A binding site built from beta strands and their flanking loops poses a mixed chemical problem: nonpolar side chains must be covered without stripping water from nearby charged and polar groups and leaving them partnerless. Here the site belongs to a bacterial Peptidase S24/S26A/S26B/S26C domain-containing protein, and the binder is a nanobody. All structures and binding effects below come from computation rather than experiment.

Target sequence: MSEDCSYNELYPLQVLDDSMEPEFPEKCVIVIEPSEVCATGAFVVAEAQGERWFRQYISEGESAKRLVALKSGYPDIPLKDGEFKIIGVIVQRNVGRKVKHYHPYIPNGIPPKPVGLA

Starting nanobody: EVQLLESGGGEVQPGGSLRLSCAASGFTFSREFMSWYRQAPGKQREWVSYITEGGGTLYAESVKGRFTISRDNAKNTLYLQMSSLRAEDTAVYYCAKPGDSSNKVVPLPSEDVWGQGTLVTVKP

Predicted structure:
């Protein structure tokens, strides 16, 4: 979306709230790949309802799409085709020295143990 | 007003070292995630390293083991110690902080506050 972002490459971002706890604790660092596509279950940065969100993308077949927070108490954000945009997908989380990698193009994010890219 | 002022750039021989500084003002430096980026001639700006308020760090693979990011919260200063410099490290180096937005939980890099940059030239 933003033309001022000239990167085709990954960038880090520090998480500023608790909405994605416990998986993404406040102040952890996420690494984002710019992308307009993702699979269900991916963690994403998205624009919806005039706002920008860090949430989990859920697509249940051809039915309702939504953004969900991992921490309870945050409402789901329903997504209507043509009224939202995926901006990027989370590929890595860093908590202190612990690194976790994500697979946002694979439904629910759990690939077989790859030796190289398919 | 937020200001970031880089210094410490210059010419250096291959294998040499430089220490870059970024003097910060206009915000609570000790509470901020801080980054270094660089832009080589004719290339896009690329991320180099970050340091969190608690001291957690990460490095781009191209600089890992050669560069060290640090901060001195008493002096409101971010540092980048560069060693084993190579020709491909020639670039303008920028420090950056996330932009403030009360209604934006997830800033984009284009919304960061950037310094003017300091030039590092590694001679052939």

Residues are numbered sequentially along each chain, not by an antibody scheme. Each variant is made from the template, meaning the best design so far.

At the start, the binder's Phe33 (CDR1), Trp47 (framework) and Tyr50 (CDR2) gather around target Pro12. In CDR3, binder Val106, Leu108 and Glu111 meet target Arg52.

## Variant 1: Y50M

Q: What happens to binding in the Y50M variant?

A: It is predicted to go up. Binder Tyr50 rests against target Pro12 and Val29 and hydrogen-bonds to target Asn94. Methionine gives up that bond but keeps both nonpolar contacts, while binder Phe33 gains target Leu13 and binder Thr52 gains target Gln14. A flexible side chain may let its neighbours settle closer. Y50M enters the template.

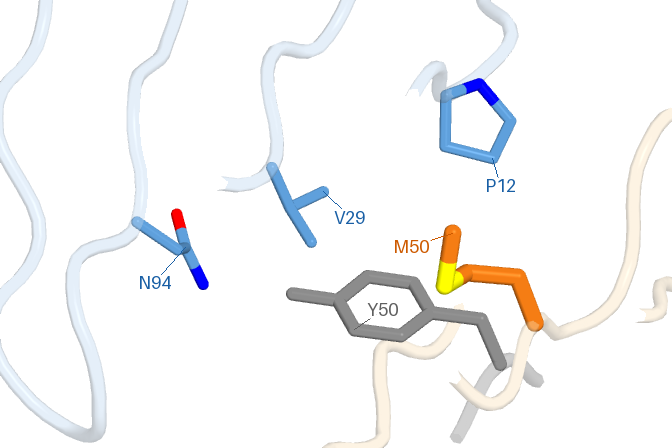
Y50M beside target Pro12, Val29 and Asn94, with the old side chain gray, the new one orange and target residues blue. Each close-up shows one of several predicted models, with close polar atoms joined by dashes; the text follows the consensus of the predictions, so the two can differ.

## Variant 2: F33Y

Q: How does the F33Y variant bind compared with the template?

A: It is modelled to bind more tightly. Either ring at this CDR1 position lies against target Leu13 and Gln14. A hydroxyl could suit the partly polar surroundings, but it makes no evident hydrogen bond. Target Leu13 gains contact with binder Met50 and loses packing with binder Pro107, so the contacts offer no clear explanation. F33Y is carried forward.

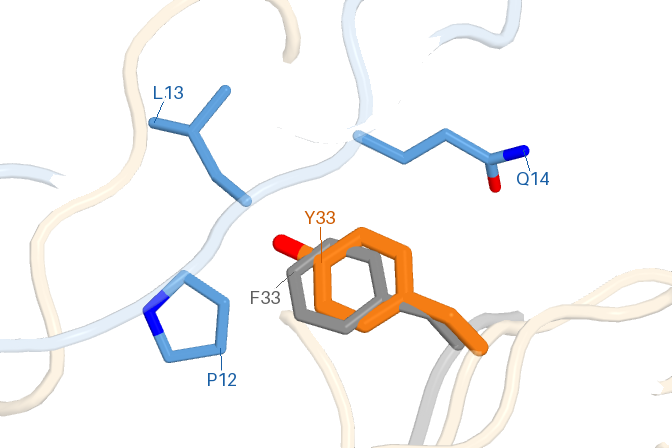
F33Y with target Pro12, Leu13 and Gln14.

## Variant 3: P107F

Q: Is P107F tolerated without loss of affinity?

A: No, predicted affinity falls. Binder Pro107, in CDR3, only grazes target Tyr11, Leu13 and Arg52, whereas phenylalanine leans on target Leu16. Proline restricts the backbone, so its value may lie in shaping the loop. The template keeps proline.

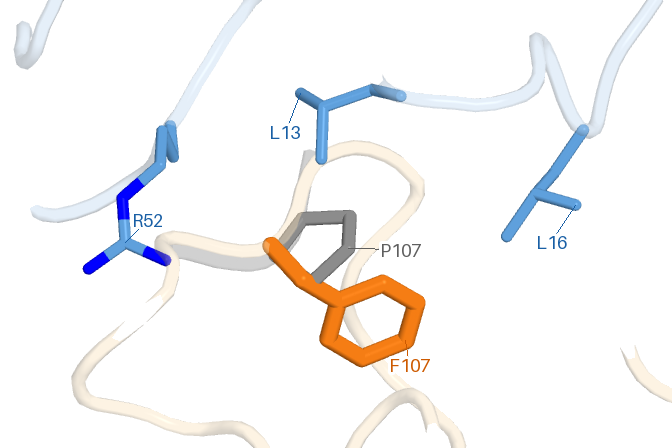
P107F with target Leu13, Leu16 and Arg52.

## Variant 4: M50Y+P98E+P107F

Q: Does the M50Y+P98E+P107F variant lose affinity?

A: Yes, computed affinity drops sharply, and no reliable bound arrangement emerges. The edits undo the earlier methionine gain, repeat P107F, and put a charge at binder Pro98, a CDR3 residue with no lasting target contact. Removing two prolines could loosen the loop, but the large drop cannot be pinned on one edit. None is kept.

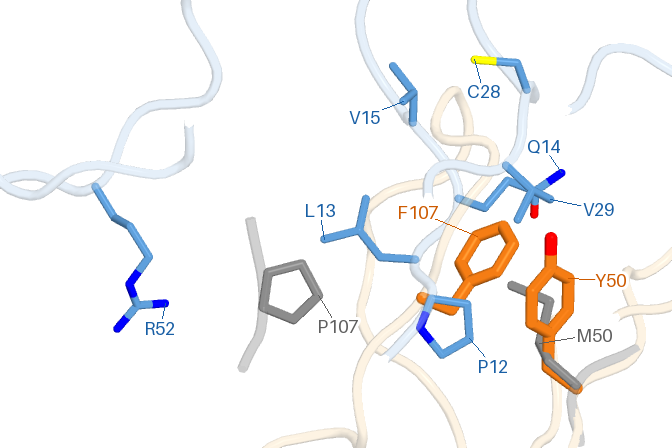
M50Y+P107F laid onto the template's pose, with target Pro12, Leu13, Gln14, Val15, Cys28, Val29 and Arg52.

## Variant 5: T52D+N103R+P109S

Q: Is T52D+N103R+P109S better, worse or the same as the template?

A: Far worse in the prediction, with its placement on the target uncertain. In the template, binder Thr52 (CDR2) touches target Gln14. In CDR3, binder Asn103 brushes target Arg52 and binder Pro109 sits against target Tyr11. Repulsion between arginines, lost proline packing or the new aspartate's charge could each contribute. The template stands.

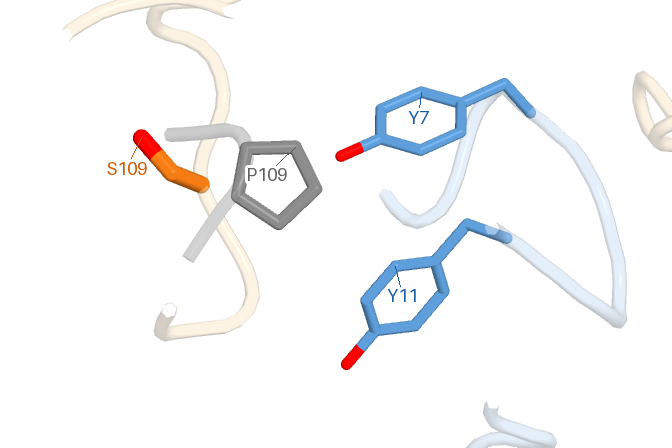
P109S with target Tyr7 and Tyr11.

## Variant 6: E111Q

Q: What does E111Q do to binding?

A: Binding is expected to go down steeply. Binder Glu111 forms a salt bridge with target Arg52. Glutamine has nearly the same shape but no charge, and the variant finds no convincing fit, which suggests that the charge itself matters. Glutamate stays.

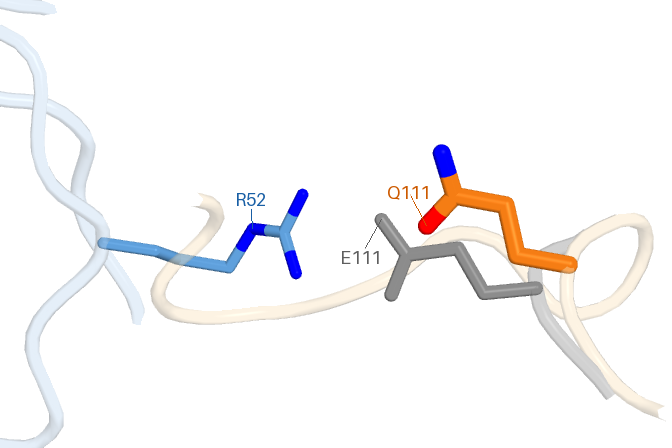
E111Q overlaid on the template's pose, with target Arg52.

## Variant 7: V106E

Q: How does the V106E variant compare with the template?

A: It is predicted to bind much more weakly. Binder Val106 nestles against target Val45 and Arg52, and its backbone hydrogen-bonds to that arginine. Glutamate contacts target Leu16 instead, and the nanobody shifts. Despite the positive charge nearby, this spot seems too nonpolar for a carboxylate. The edit is dropped.

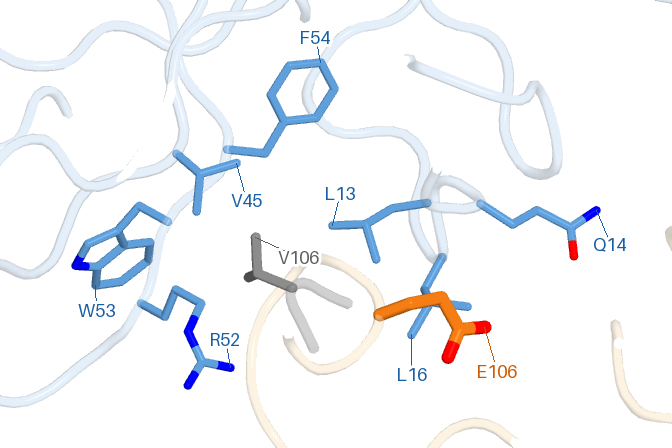
V106E with target Leu13, Gln14, Leu16, Val45, Arg52, Trp53 and Phe54.

## Variant 8: L108E

Q: Is L108E tolerated without loss of affinity?

A: No, much of the modelled affinity is lost. Like binder Leu108, the glutamate lies along target Arg52, but it forms no salt bridge. The nanobody moves, and binder Trp47 picks up target Leu10, while binder Met50, Thr52 and Glu53 lose target Leu13, Gln14 and Lys27 respectively. Leucine probably suits the arginine's hydrocarbon stem better, and it stays.

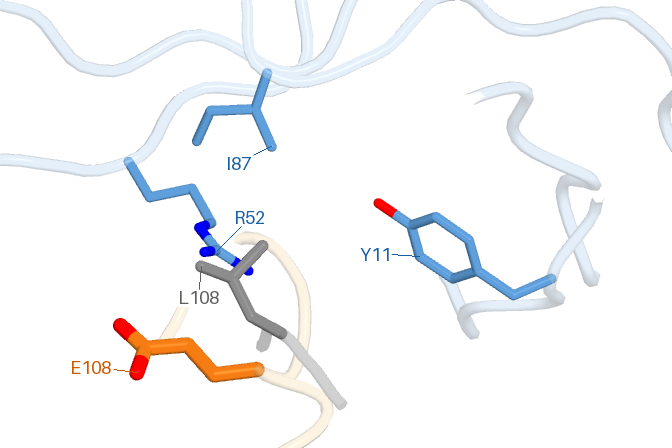
L108E with target Tyr11, Arg52 and Ile87.

## Variant 9: M50D

Q: Does the M50D variant lose affinity?

A: Yes, the predicted loss is large. Binder Met50 covers target Pro12, Leu13 and Val29, while the aspartate variant yields no trustworthy complex. A short, charged side chain would presumably shed water here with no partner to repay the cost. The template is unchanged.

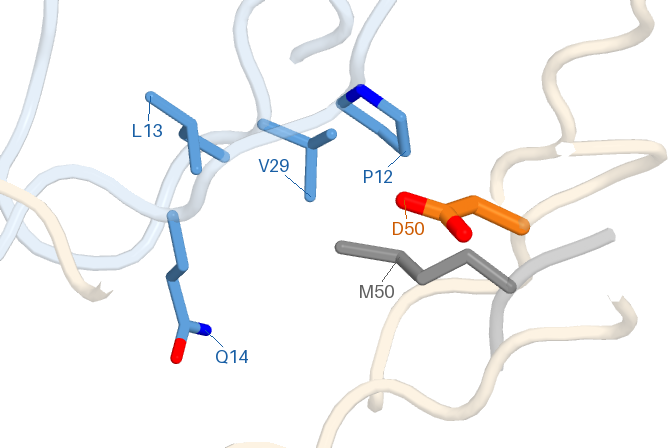
M50D with target Pro12, Leu13, Gln14 and Val29.

## Variant 10: P107W

Q: Is P107W better, worse or the same for binding?

A: Worse, as computed. Unlike the lightly touching proline, tryptophan reaches target Leu13, Ile30, Val45, Arg52 and Phe54, and adds a backbone hydrogen bond to target Tyr11. However, binder Val106 loses both its packing and its backbone bond with target Arg52. The big ring apparently gains contacts at its neighbour's expense. Proline remains.

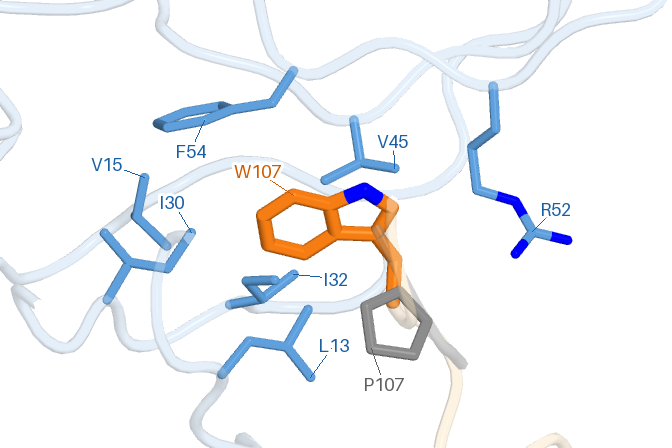
P107W with target Leu13, Val15, Ile30, Ile32, Val45, Arg52 and Phe54.

## Variant 11: E111M

Q: What happens to binding with E111M?

A: Predicted binding falls a long way, and the bound position becomes uncertain. Methionine offers length and flexibility, but cannot reproduce the salt bridge from binder Glu111 to target Arg52. A nonpolar chain seems no substitute, and the edit is set aside.

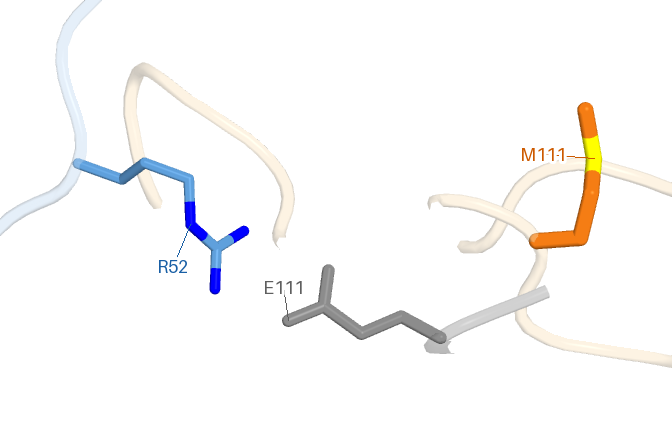
E111M placed on the template's pose, with target Arg52.

## Variant 12: E111Y

Q: How does the E111Y variant bind relative to the template?

A: It is expected to bind far more weakly, again without a dependable structure. Tyrosine can in principle stack against an arginine, yet amide, thioether and aromatic replacements all fare badly here. The missing charge opposite target Arg52 is the likely common cause. Binder Glu111 is retained.

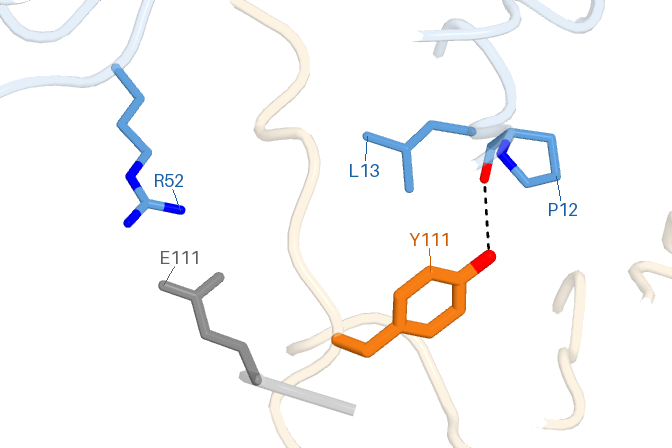
E111Y with target Pro12, Leu13 and Arg52.

## Variant 13: M50Y+E53D+D112Y

Q: Is M50Y+E53D+D112Y tolerated without loss of affinity?

A: Yes, and predicted affinity even improves. Binder Tyr50 gives up methionine's contact with target Leu13, keeps target Pro12 and Val29, and recovers the hydrogen bond to target Asn94. In CDR2, the shorter binder Asp53 preserves the salt bridge to target Lys27 but loses a hydrogen bond to target Gln14. In CDR3, binder Tyr112 just skims target Pro12 and Leu13, whereas aspartate has no consistent contact.

The nanobody also repositions. Binder Tyr33 gains target Val29, binder Asn103 settles against target Arg52, and binder Val105 makes a backbone-to-backbone hydrogen bond with target Leu16. Meanwhile, binder Thr52 leaves target Gln14, and binder Val106 stops packing against target Val45 and Arg52. The gain may come from this new seating, with no single edit separable as its cause. All three enter the template.

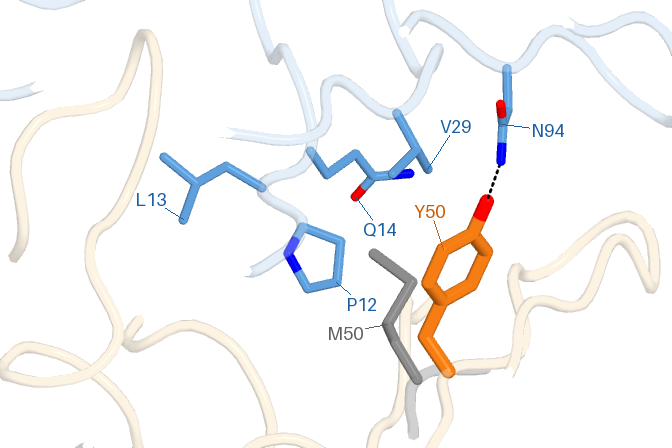
M50Y with target Pro12, Leu13, Gln14, Val29 and Asn94.

## Variant 14: V105W

Q: Does the V105W variant lose affinity?

A: Yes, modelled affinity declines. Tryptophan keeps binder Val105's backbone bond to target Leu16 and its contact with target Asp17. It adds packing against target Trp53 and a hydrogen bond to the backbone of target Arg52. These contacts do not explain the loss. Valine stays.

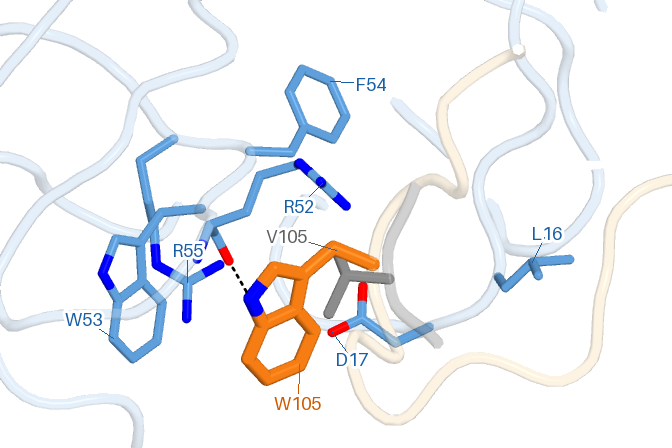
V105W with target Leu16, Asp17, Arg52, Trp53, Phe54 and Arg55.

## Variant 15: V106M

Q: Is V106M better, worse or the same as the template?

A: Much worse for predicted binding. Methionine retains binder Val106's contacts with target Leu13 and Phe54 and its backbone bond to target Arg52, adding packing against that arginine and target Val45. Binder Pro107 gains target Leu13, and binder Tyr50 trades its hydrogen bond to target Asn94 for one to the backbone of target Gln14. But binder Asp53 loses its salt bridge to target Lys27, and binder Val105 its backbone bond to target Leu16. The longer side chain may pull these polar pairs out of alignment. The edit is not kept.

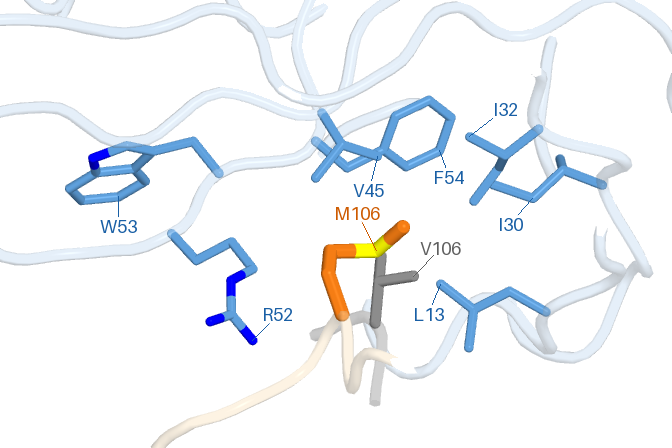
V106M with target Leu13, Ile30, Ile32, Val45, Arg52, Trp53 and Phe54.

## What the predictions favor

The best design is variant 13, which differs from the start by F33Y+E53D+D112Y, position 50 having returned to tyrosine. It is predicted to bind far better than the start, with a confidently modelled interface.

Final nanobody: EVQLLESGGGEVQPGGSLRLSCAASGFTFSREYMSWYRQAPGKQREWVSYITDGGGTLYAESVKGRFTISRDNAKNTLYLQMSSLRAEDTAVYYCAKPGDSSNKVVPLPSEYVWGQGTLVTVKP

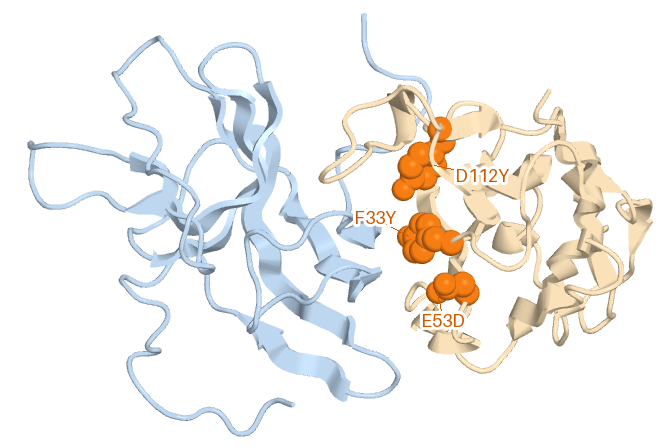
The final complex, with the target pale blue, the binder pale orange and side chains that differ from the start as orange spheres.

The predictions favor a binder whose CDR3 meets target Arg52 in three ways: a negative charge at Glu111, nonpolar packing from Leu108, and a backbone hydrogen bond from compact Val106. They also prefer binder Val105 and Pro107 beside target Leu16 over the aromatic replacements tried.

Across the strands, they favor binder Tyr33 against target Gln14 and Val29, and methionine or tyrosine, depending on the accompanying edits, at binder position 50 over target Pro12 and Val29. The best design also pairs binder Asp53 with target Lys27 and sets binder Pro109 against target Tyr11, though neither is tested alone.

They argue against neutralizing binder position 111, placing acids at binder positions 50, 106 or 108, and adding bulk at binder positions 105 to 107, even when a larger side chain touches more of the target.